Student: The target is NAD(P)H dehydrogenase (quinone) from Pelagerythrobacter marensis.

Target sequence: MYRKSLIMHALIVVSHPDPQSLTSSVARTLADSIERSGHSAEIADLAAEEFDPRFGKADLTAHLRQSPPPADVLAEHRRLERADALVLVYPVYWWSMPGLMKGWIDRVFSNGWAYEEGDESRLIKKLGHLPVHLIALPGASERTYLRRGYRDAMTTQIDHGIFDYCGAPVIRHDFLFGIVEDGGPDPLDTVRAIGTGLFDHRAGLAPRLPATNVEVAPTG

Starting binder: DDDDDEDLTEDEKLYKKIKKEAMKRKNKIEKAVRKEDKDDDDDSDEELQDRIDDAISMYFMKNYV

Predicted starting complex, target first:
Amino acid sequence: MYRKSLIMHALIVVSHPDPQSLTSSVARTLADSIERSGHSAEIADLAAEEFDPRFGKADLTAHLRQSPPPADVLAEHRRLERADALVLVYPVYWWSMPGLMKGWIDRVFSNGWAYEEGDESRLIKKLGHLPVHLIALPGASERTYLRRGYRDAMTTQIDHGIFDYCGAPVIRHDFLFGIVEDGGPDPLDTVRAIGTGLFDHRAGLAPRLPATNVEVAPTG
Amino acid sequence: DDDDDEDLTEDEKLYKKIKKEAMKRKNKIEKAVRKEDKDDDDDSDEELQDRIDDAISMYFMKNYV
């Protein structure tokens, strides 16, 4: 018997309007691969859930520590708090994440939950316990990405600018170029391998730090 | 080879369909760009490939993914 004794949980966040898209197929294939490996997976389908990506006044008030986060943001916090790994699966729109996924990050990775200001204006990074995997589906070739520097730009803005800022280690960021290129590996085979190995890299994670959100006021 | 579909998941069938359509569109775009190049003359092979790549990226920005 060679299965792990501990069941881990992956949160797969996917952003695509069509459940019959390659992006959505990647998310489902990943979830299936994780479950066949003896773990659990949850798909957060932002489009189907109609997640509101707009950072609004309630989000700003929460950022300023003047209110709790909005209820939909708190629900996403609880979803992430149950996860042992985060996977983002997205089509590349305009050399970036789709606005829907970026908006989920804008609102969910909030002050007091993902990071906070500590003593002496020191940044406290709160997501060092949460490994992150990114799976991008570009509509352009690897040649184009190299020629234009798009992969480096996205790595700076996403891997470093979002996740490193919050302390979350990016384990890998895969670009599945196969749709525009002759030959190459089947992207679903690549995704199965990612899911099979998802929980193999657990060493060096920081301990979980509790959220310090402003609390919901008592009735009265 | 041709009977592999019996063992494919629904997602694998979907990928094969999308890939076939994407390759058909890519070939049309490439053919169109190469036809324009004959009329313009004298792009280097690298410049021509860059123009092909950019045209494909334009059509594929939100398609097939």
């Amino acid at each position: 018997m060679y299965r792990k004794s501990l069941i881990m949980h992956a949160l797969i966040v996917v952003s695509h309007p069509d459940p019959q898209s390659l992006t959505s197929s990647v998310a489902r294939t990943l979830a299936d691969s994780i479950e066949r490996s003896g773990h659990s997976a949850e798909i957060a389908d932002l489009a189907a859930e109609e997640f509101d990506p707009r950072f609004g006044k309630a989000d700003l008030t929460a950022h300023l520590r003047q209110s709790p986060p909005p209820a939909d943001v708190l629900a996403e916090h609880r979803r992430l708090e149950r996860a042992d790994a985060l996977v983002l699966v997205y089509p590349v729109y305009w050399w970036s994440m789709p606005g829907l996924m970026k908006g989920w990050i804008d609102r969910v990775f909030s002050n007091g939950w993902a990071y906070e200001e500590g003593d002496e204006s020191r940044l406290i990074k709160k997501l060092g316990h949460l490994p992150v995997h990114l799976i991008a589906l570009p509509g352009a070739s690897e040649r184009t990405y190299l020629r234009r520097g798009y992969r480096d730009a996205m790595t700076t803005q996403i891997d470093h600018g979002i996740f490193d800022y919050c302390g979350a280690p990016v384990i890998r960021h895969d670009f599945l170029f196969g749709i525009v290129e002759d030959g190459g590996p089947d992207p679903l085979d690549t995704v199965r391998a990612i899911g099979t190995g998802l929980f193999d890299h657990r060493a060096g994670l920081a301990p979980r730090l509790p959220a310090t959100n402003v609390e919901v006021a008592p009735t009265g | 080879d041709d009977d592999d579909d019996e063992d494919l998941t629904e997602d694998e069938k979907l990928y094969k369909k999308i890939k076939k359509e994407a390759m058909k569109r890519k070939n049309k775009i490439e053919k169109a760009v190469r036809k324009e190049d004959k009329d313009d003359d004298d792009d280097s092979d690298e410049e021509l490939q860059d123009r092909i790549d950019d045209a494909i990226s334009m059509y594929f920005m939100k398609n097939y993914v």

Tutor: All structures and outcomes here are computed predictions, untested by experiment.

Student: How does p.Asp11Pro + p.Lys19Glu + p.Ala22Val + p.Asp50Leu affect the favourability of binding?

Tutor: Predicted favourability drops sharply, and no reliable pose emerges. The binder gives up Asp11's salt bridge to target Arg28, Asp50's bridges to target Arg143 and Arg147, and Lys19's hydrogen bonds to the target backbone. Proline may also disturb the first helix, but no single cause can be separated out.

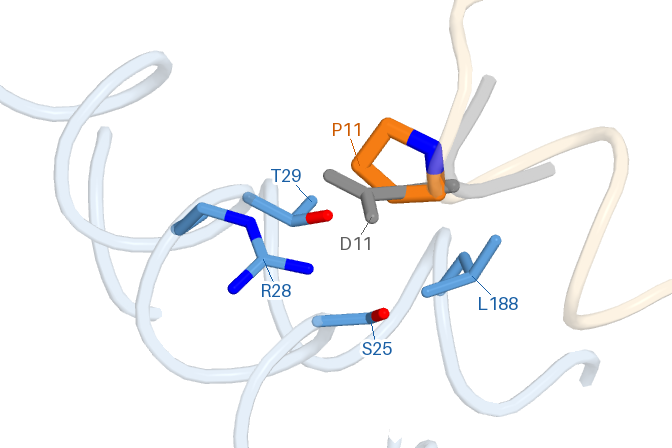
Position 11 for p.Asp11Pro, with the old side chain gray, the new one orange, and target Ser25, Arg28, Thr29 and Leu188 blue. Throughout, dashed lines are the polar contacts of just the one model drawn; some don't hold up in repeat predictions, and the text doesn't count them.

Student: I can only afford variants that improve binding. Does p.Asp11Glu + p.Leu14Gly + p.Met23Ser + p.Asp50Pro qualify?

Tutor: It doesn't; predicted binding falls steeply, again without a trustworthy pose. Glycine and proline both tend to destabilize helices, and the binder sheds side chains that lay against target Gln20 and Val180.

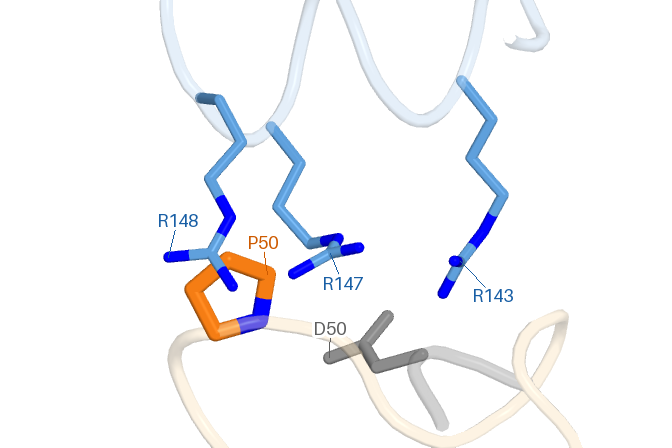
The p.Asp50Pro mutation, overlaid on the earlier pose, near target Arg143, Arg147 and Arg148.

Student: What is p.Met23Leu likely to do to binding?

Tutor: Likely nothing, so the starting design remains the incumbent. Binder residue 23 trades target Val180 and Asp182 for Glu181. Binder Lys26 loses its bridge to target Asp182, while binder Ile56 reaches Val180, perhaps compensating.

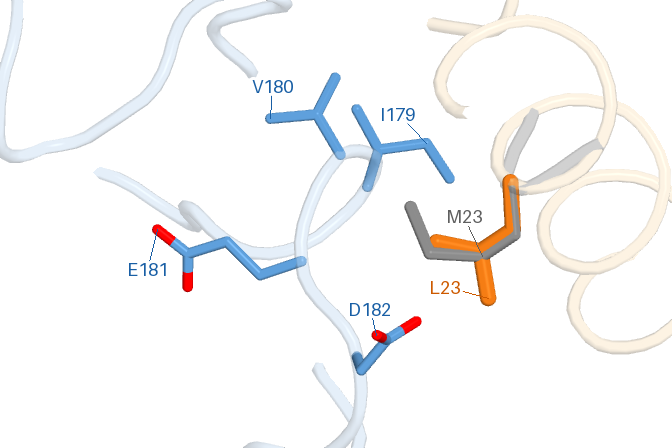
The p.Met23Leu mutation beside target residues Ile179 through Asp182.

Student: Does p.Tyr15Phe + p.Ser57Gly + p.Lys62Glu + p.Val65Phe damage the interface?

Tutor: Yes, binding likely suffers badly. At the binder's tip, Phe65 leaves target Pro91 and Leu137 for other neighbours, including Pro138 and Ile179, and Glu62 swaps target Tyr93 for Trp94. In the second helix, Gly57 loses target Trp95, while Phe15, in the first, loses target Asp186. New contacts form, but apparently don't make up for these.

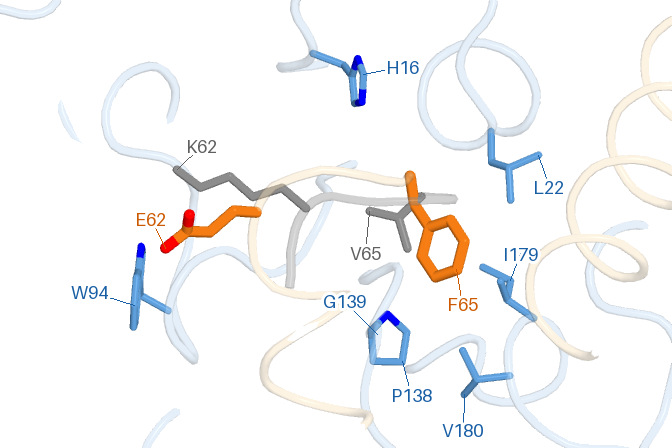
The p.Val65Phe and p.Lys62Glu mutations among target His16, Leu22, Trp94, Pro138 and Ile179.

Student: How does favourability respond to p.Asp11Arg?

Tutor: It is predicted to go down a long way. Binder Asp11 paired with target Arg28 and hydrogen-bonded to Ser25. Arginine finds target Thr29 and Asp32 instead, but puts positive charge beside Arg28. Replacing attraction with repulsion plausibly explains the loss.

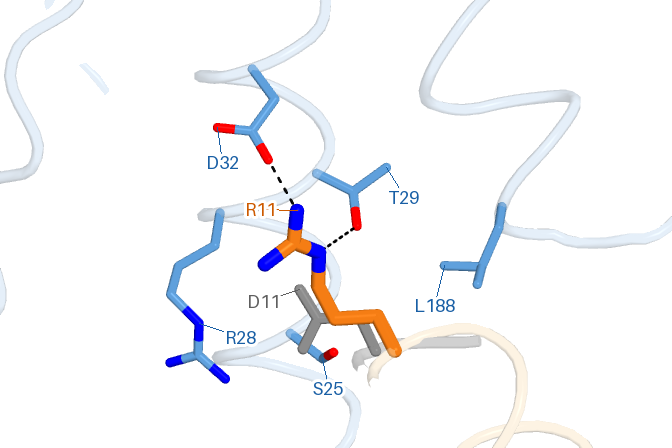
The p.Asp11Arg mutation near target Ser25, Arg28, Thr29 and Asp32.

Student: Does p.Asp50Glu earn a place in my budget?

Tutor: No, predicted binding is flat. The longer acid bridges to target Arg148 instead of Arg143 and Arg147, and binder Asp53 picks up Arg147. This arginine cluster seems to let acids exchange partners.

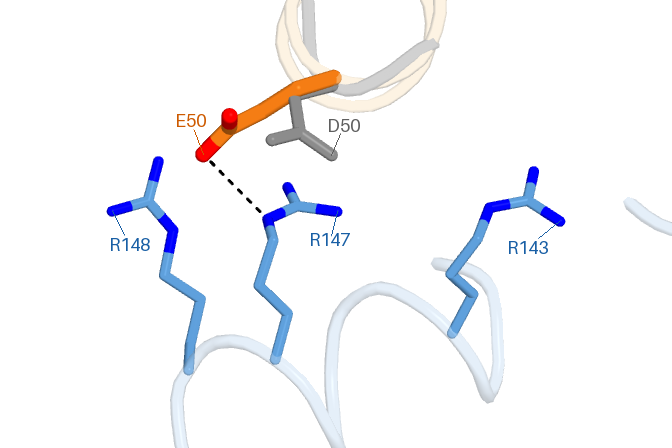
The p.Asp50Glu mutation facing target Arg143, Arg147 and Arg148.

Student: What should I expect from p.Tyr15Trp + p.Asp50Glu + p.Asp54Gln + p.Phe60Leu?

Tutor: Likely much weaker binding. Binder Trp15 reaches additional target residues, including Val26 and Leu137, and Leu60 keeps its predecessor's partners. But neutral Gln54 drops the bridges to target Arg147 and Arg148, and binder Glu50 now only grazes them. Since Glu50 is tolerated alone, the other mutations or their combination are the suspects.

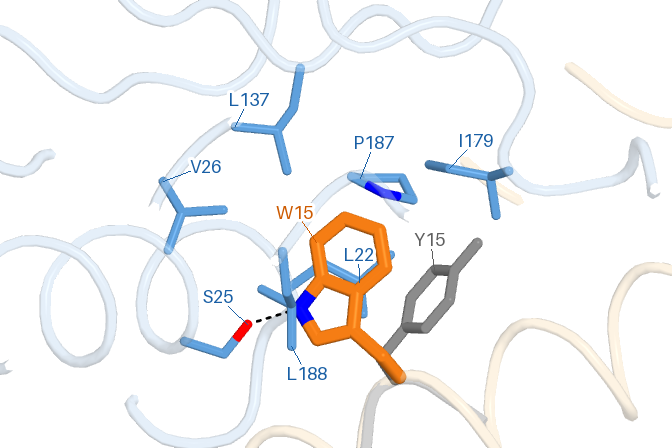
The p.Tyr15Trp mutation among target Leu22, Ser25, Val26, Leu137 and Pro187.

Student: Would p.Ile18Val + p.Asp54Gln + p.Ser57His + p.Val65Met harm the interface?

Tutor: Yes, severely, by prediction. Binder Val18 retains target Leu22, His57 adds target Ala140, and Met65 trades target Pro91 for Ile179. Binder Gln54 again lacks a lasting contact. That suggests its charge matters, though it is never changed alone.

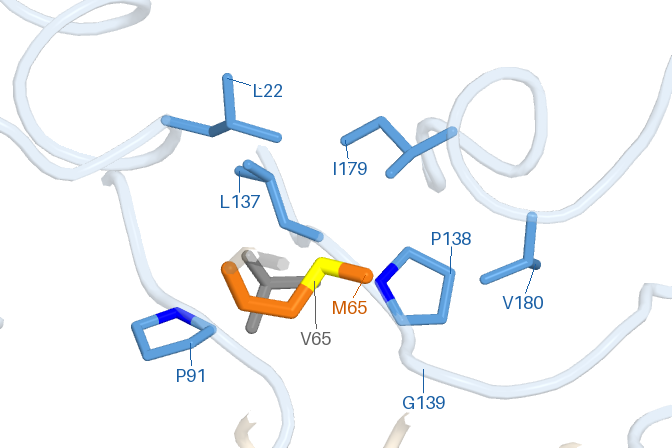
The p.Val65Met mutation near target Leu22, Pro91, Leu137 and Ile179.

Student: Does p.Gln49Glu shift the favourability of binding?

Tutor: It is predicted to be unaffected. Binder Gln49 rests against target Arg143, whereas glutamate only brushes it and forms no salt bridge. A nearby opposite charge apparently isn't enough.

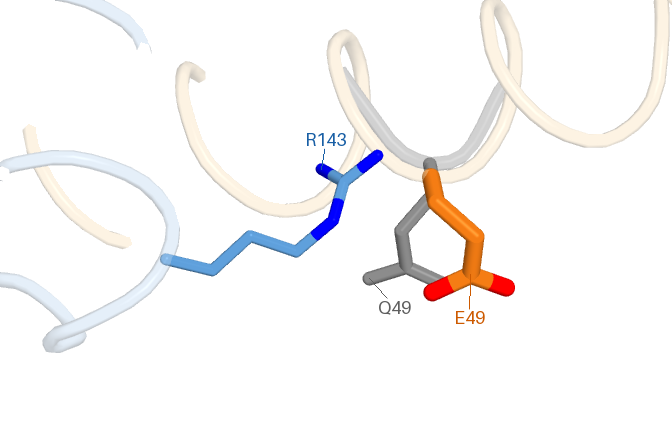
The p.Gln49Glu mutation beside target Arg143.

Student: Is p.Lys19Ile + p.Asp50Arg + p.Phe60Met + p.Lys62Ala worth paying for?

Tutor: No, expected binding drops heavily. Binder Ile19 cannot reproduce lysine's hydrogen bonds to the backbone of target Gly178 and Glu181, and Arg50 brings positive charge to the target's arginines. Binder Met60 loses target Val180, and Ala62 loses target Tyr93. Any of these could contribute.

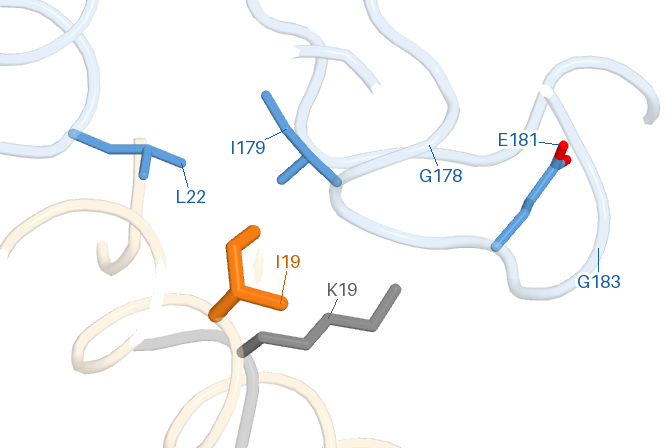
The p.Lys19Ile mutation near target Leu22, Gly178, Ile179 and Glu181.

Student: What is the likely effect of p.Tyr15Ile + p.Lys26Gln + p.Asp50Met + p.Val65Leu?

Tutor: Binding likely diminishes greatly, and no dependable pose is found. The binder loses the ring that lay on target Leu22 and Pro187, plus the charges that paired with target Asp182, Arg143 and Arg147. Leu65's part is unclear.

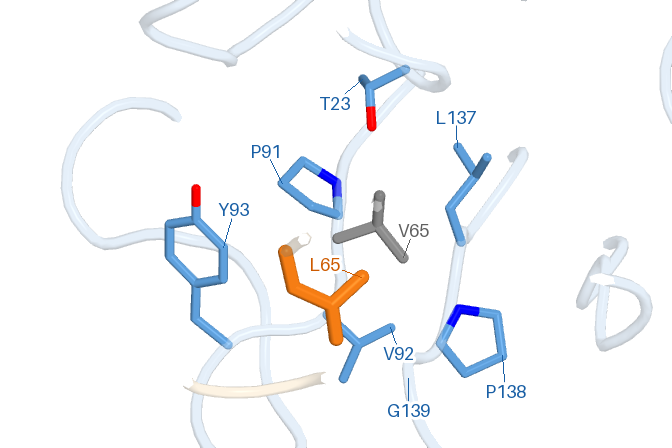
The p.Val65Leu mutation, overlaid on the earlier pose, near target Thr23, Pro91 and Leu137.

Student: Does p.Val65Asn hurt the interface?

Tutor: No, it likely benefits binding, and this becomes the incumbent. Like valine, binder Asn65 sits against target Pro91 and Leu137 and bonds to Thr23 through its backbone. It loses the backbone bond to target Leu22, but its amide gains one to the backbone of Leu137. Satisfying that polar group with a compact side chain may be the advantage. Binder Lys26 also gains a bond to target Val180's backbone.

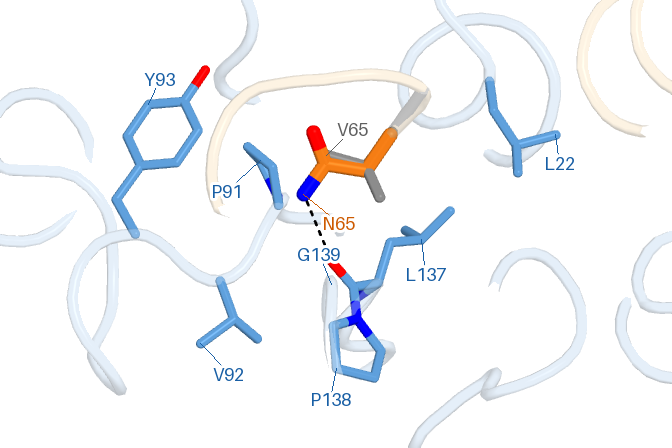
The p.Val65Asn mutation among target Leu22, Pro91, Leu137 and Pro138.

Student: On that background, how does p.Leu14Ile + p.Ile18Leu + p.Lys62Phe + p.Tyr64Phe affect favourability?

Tutor: It goes up in the prediction, and all four mutations join the incumbent. Binder Ile14 and Leu18 keep target Gln20 and Leu22, respectively. In the binder's tail, Phe62 adds target Trp94 to Tyr93, and Phe64 settles onto target Ile179, which tyrosine only skimmed in the previous incumbent. Better hydrophobic packing is plausible, but the credit is shared.

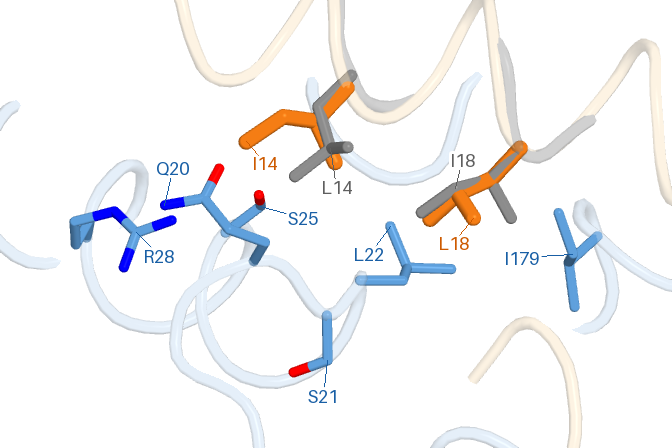
The p.Ile18Leu and p.Leu14Ile mutations near target Gln20, Leu22 and Ser25.

Student: Does p.Glu30Arg make my budget?

Tutor: It doesn't; modelled binding stays level. Binder residue 30, previously without a stable partner, bridges to target Asp182, while binder Met23 loses target Val180. The two may cancel, or the bridge may add little because binder Lys26 already serves Asp182.

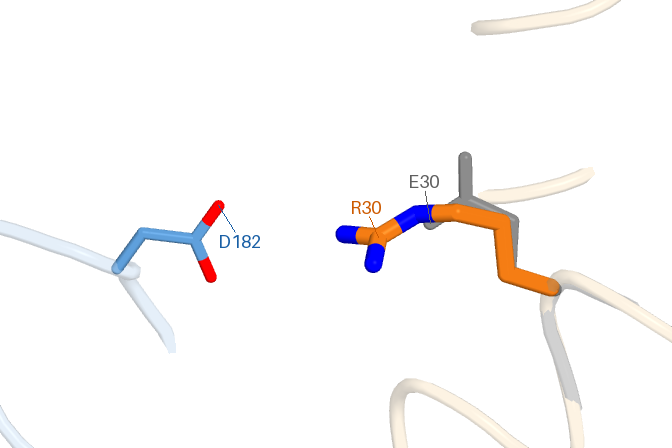
The p.Glu30Arg mutation beside target Asp182.

Student: What might p.Lys19Leu + p.Ile56Met + p.Ser57Leu + p.Phe60Gln do?

Tutor: Likely weaken binding greatly. Binder Leu57 gains packing on target Trp95 and Ala140, but Met56 holds no contact and Gln60 loses target Val180. Binder Leu19 forfeits lysine's backbone bonds, and Lys26 loses its polar links too. The grip on target loop 178–182 appears to loosen.

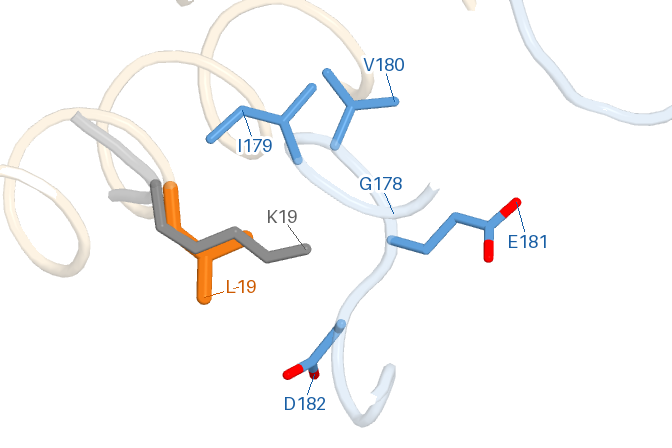
The p.Lys19Leu mutation along target residues Gly178 through Asp182.

Student: Does p.Phe62Val damage the interface?

Tutor: Yes, binding likely suffers greatly. Valine still touches target Tyr93 and Trp94, so its partners alone don't explain this. Farther away, binder Lys19 loses target Gly178 and Ile179, and binder Ala22 shifts to target Val180. The larger ring may help hold the binder in position.

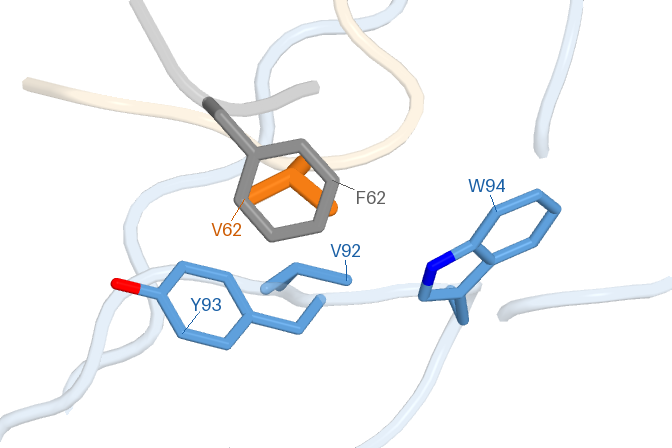
The p.Phe62Val mutation beside target Val92, Tyr93 and Trp94.

Student: How is favourability affected by p.Ser57Ala?

Tutor: It is essentially unchanged in the prediction, so serine stays. Binder Ala57 rests on target Trp95, which serine only brushes in the incumbent. The hydroxyl seems dispensable.

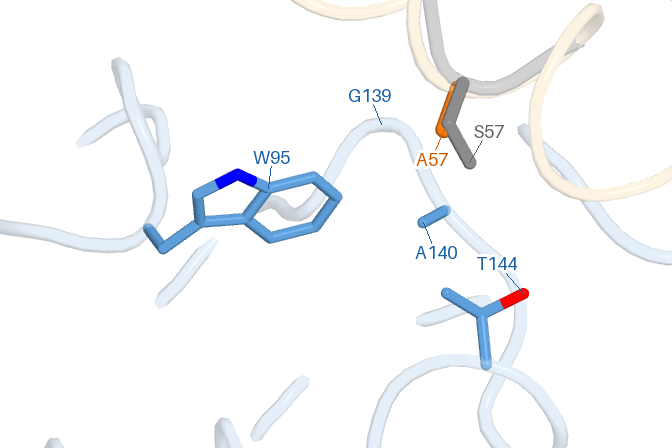
The p.Ser57Ala mutation near target Trp95, Gly139, Ala140 and Thr144.

Student: Which design comes out best, and what does this target want?

Tutor: The best carries p.Leu14Ile + p.Ile18Leu + p.Lys62Phe + p.Tyr64Phe + p.Val65Asn. It is predicted to bind better than the start, with a confidently modelled interface.

Final binder: DDDDDEDLTEDEKIYKKLKKEAMKRKNKIEKAVRKEDKDDDDDSDEELQDRIDDAISMYFMFNFN

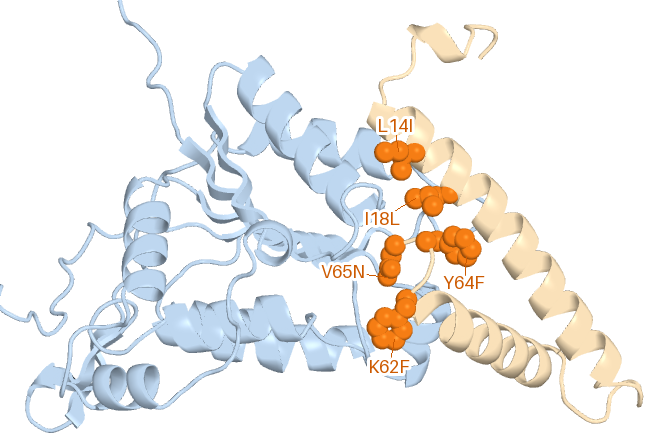
The final complex, with the target pale blue, the binder pale orange, and side chains that differ from the start as orange spheres.

Tutor: The predictions favor a binder tail with compact, polar Asn65 bonding to target Leu137's backbone, and Met61 and aromatic Phe62 against target Tyr93 and Trp94. Binder Tyr15, Leu18, Phe60 and Phe64 supply hydrophobic cover across target Leu22, Ile179 and Val180.

They also favor matched charges: binder Asp11 facing target Arg28, acids at binder positions 50, 53 and 54 facing target Arg143, Arg147 and Arg148, and binder Lys19 and Lys26 holding target loop 178–182. Binder positions 23, 30, 49 and 57 tolerate the single substitutions tried.

The clearest things to avoid are arginine at binder position 11 and valine at 62. Removing the other paired charges, or putting proline or glycine into the helices, also looks unfavourable, though that evidence comes only from combined mutations.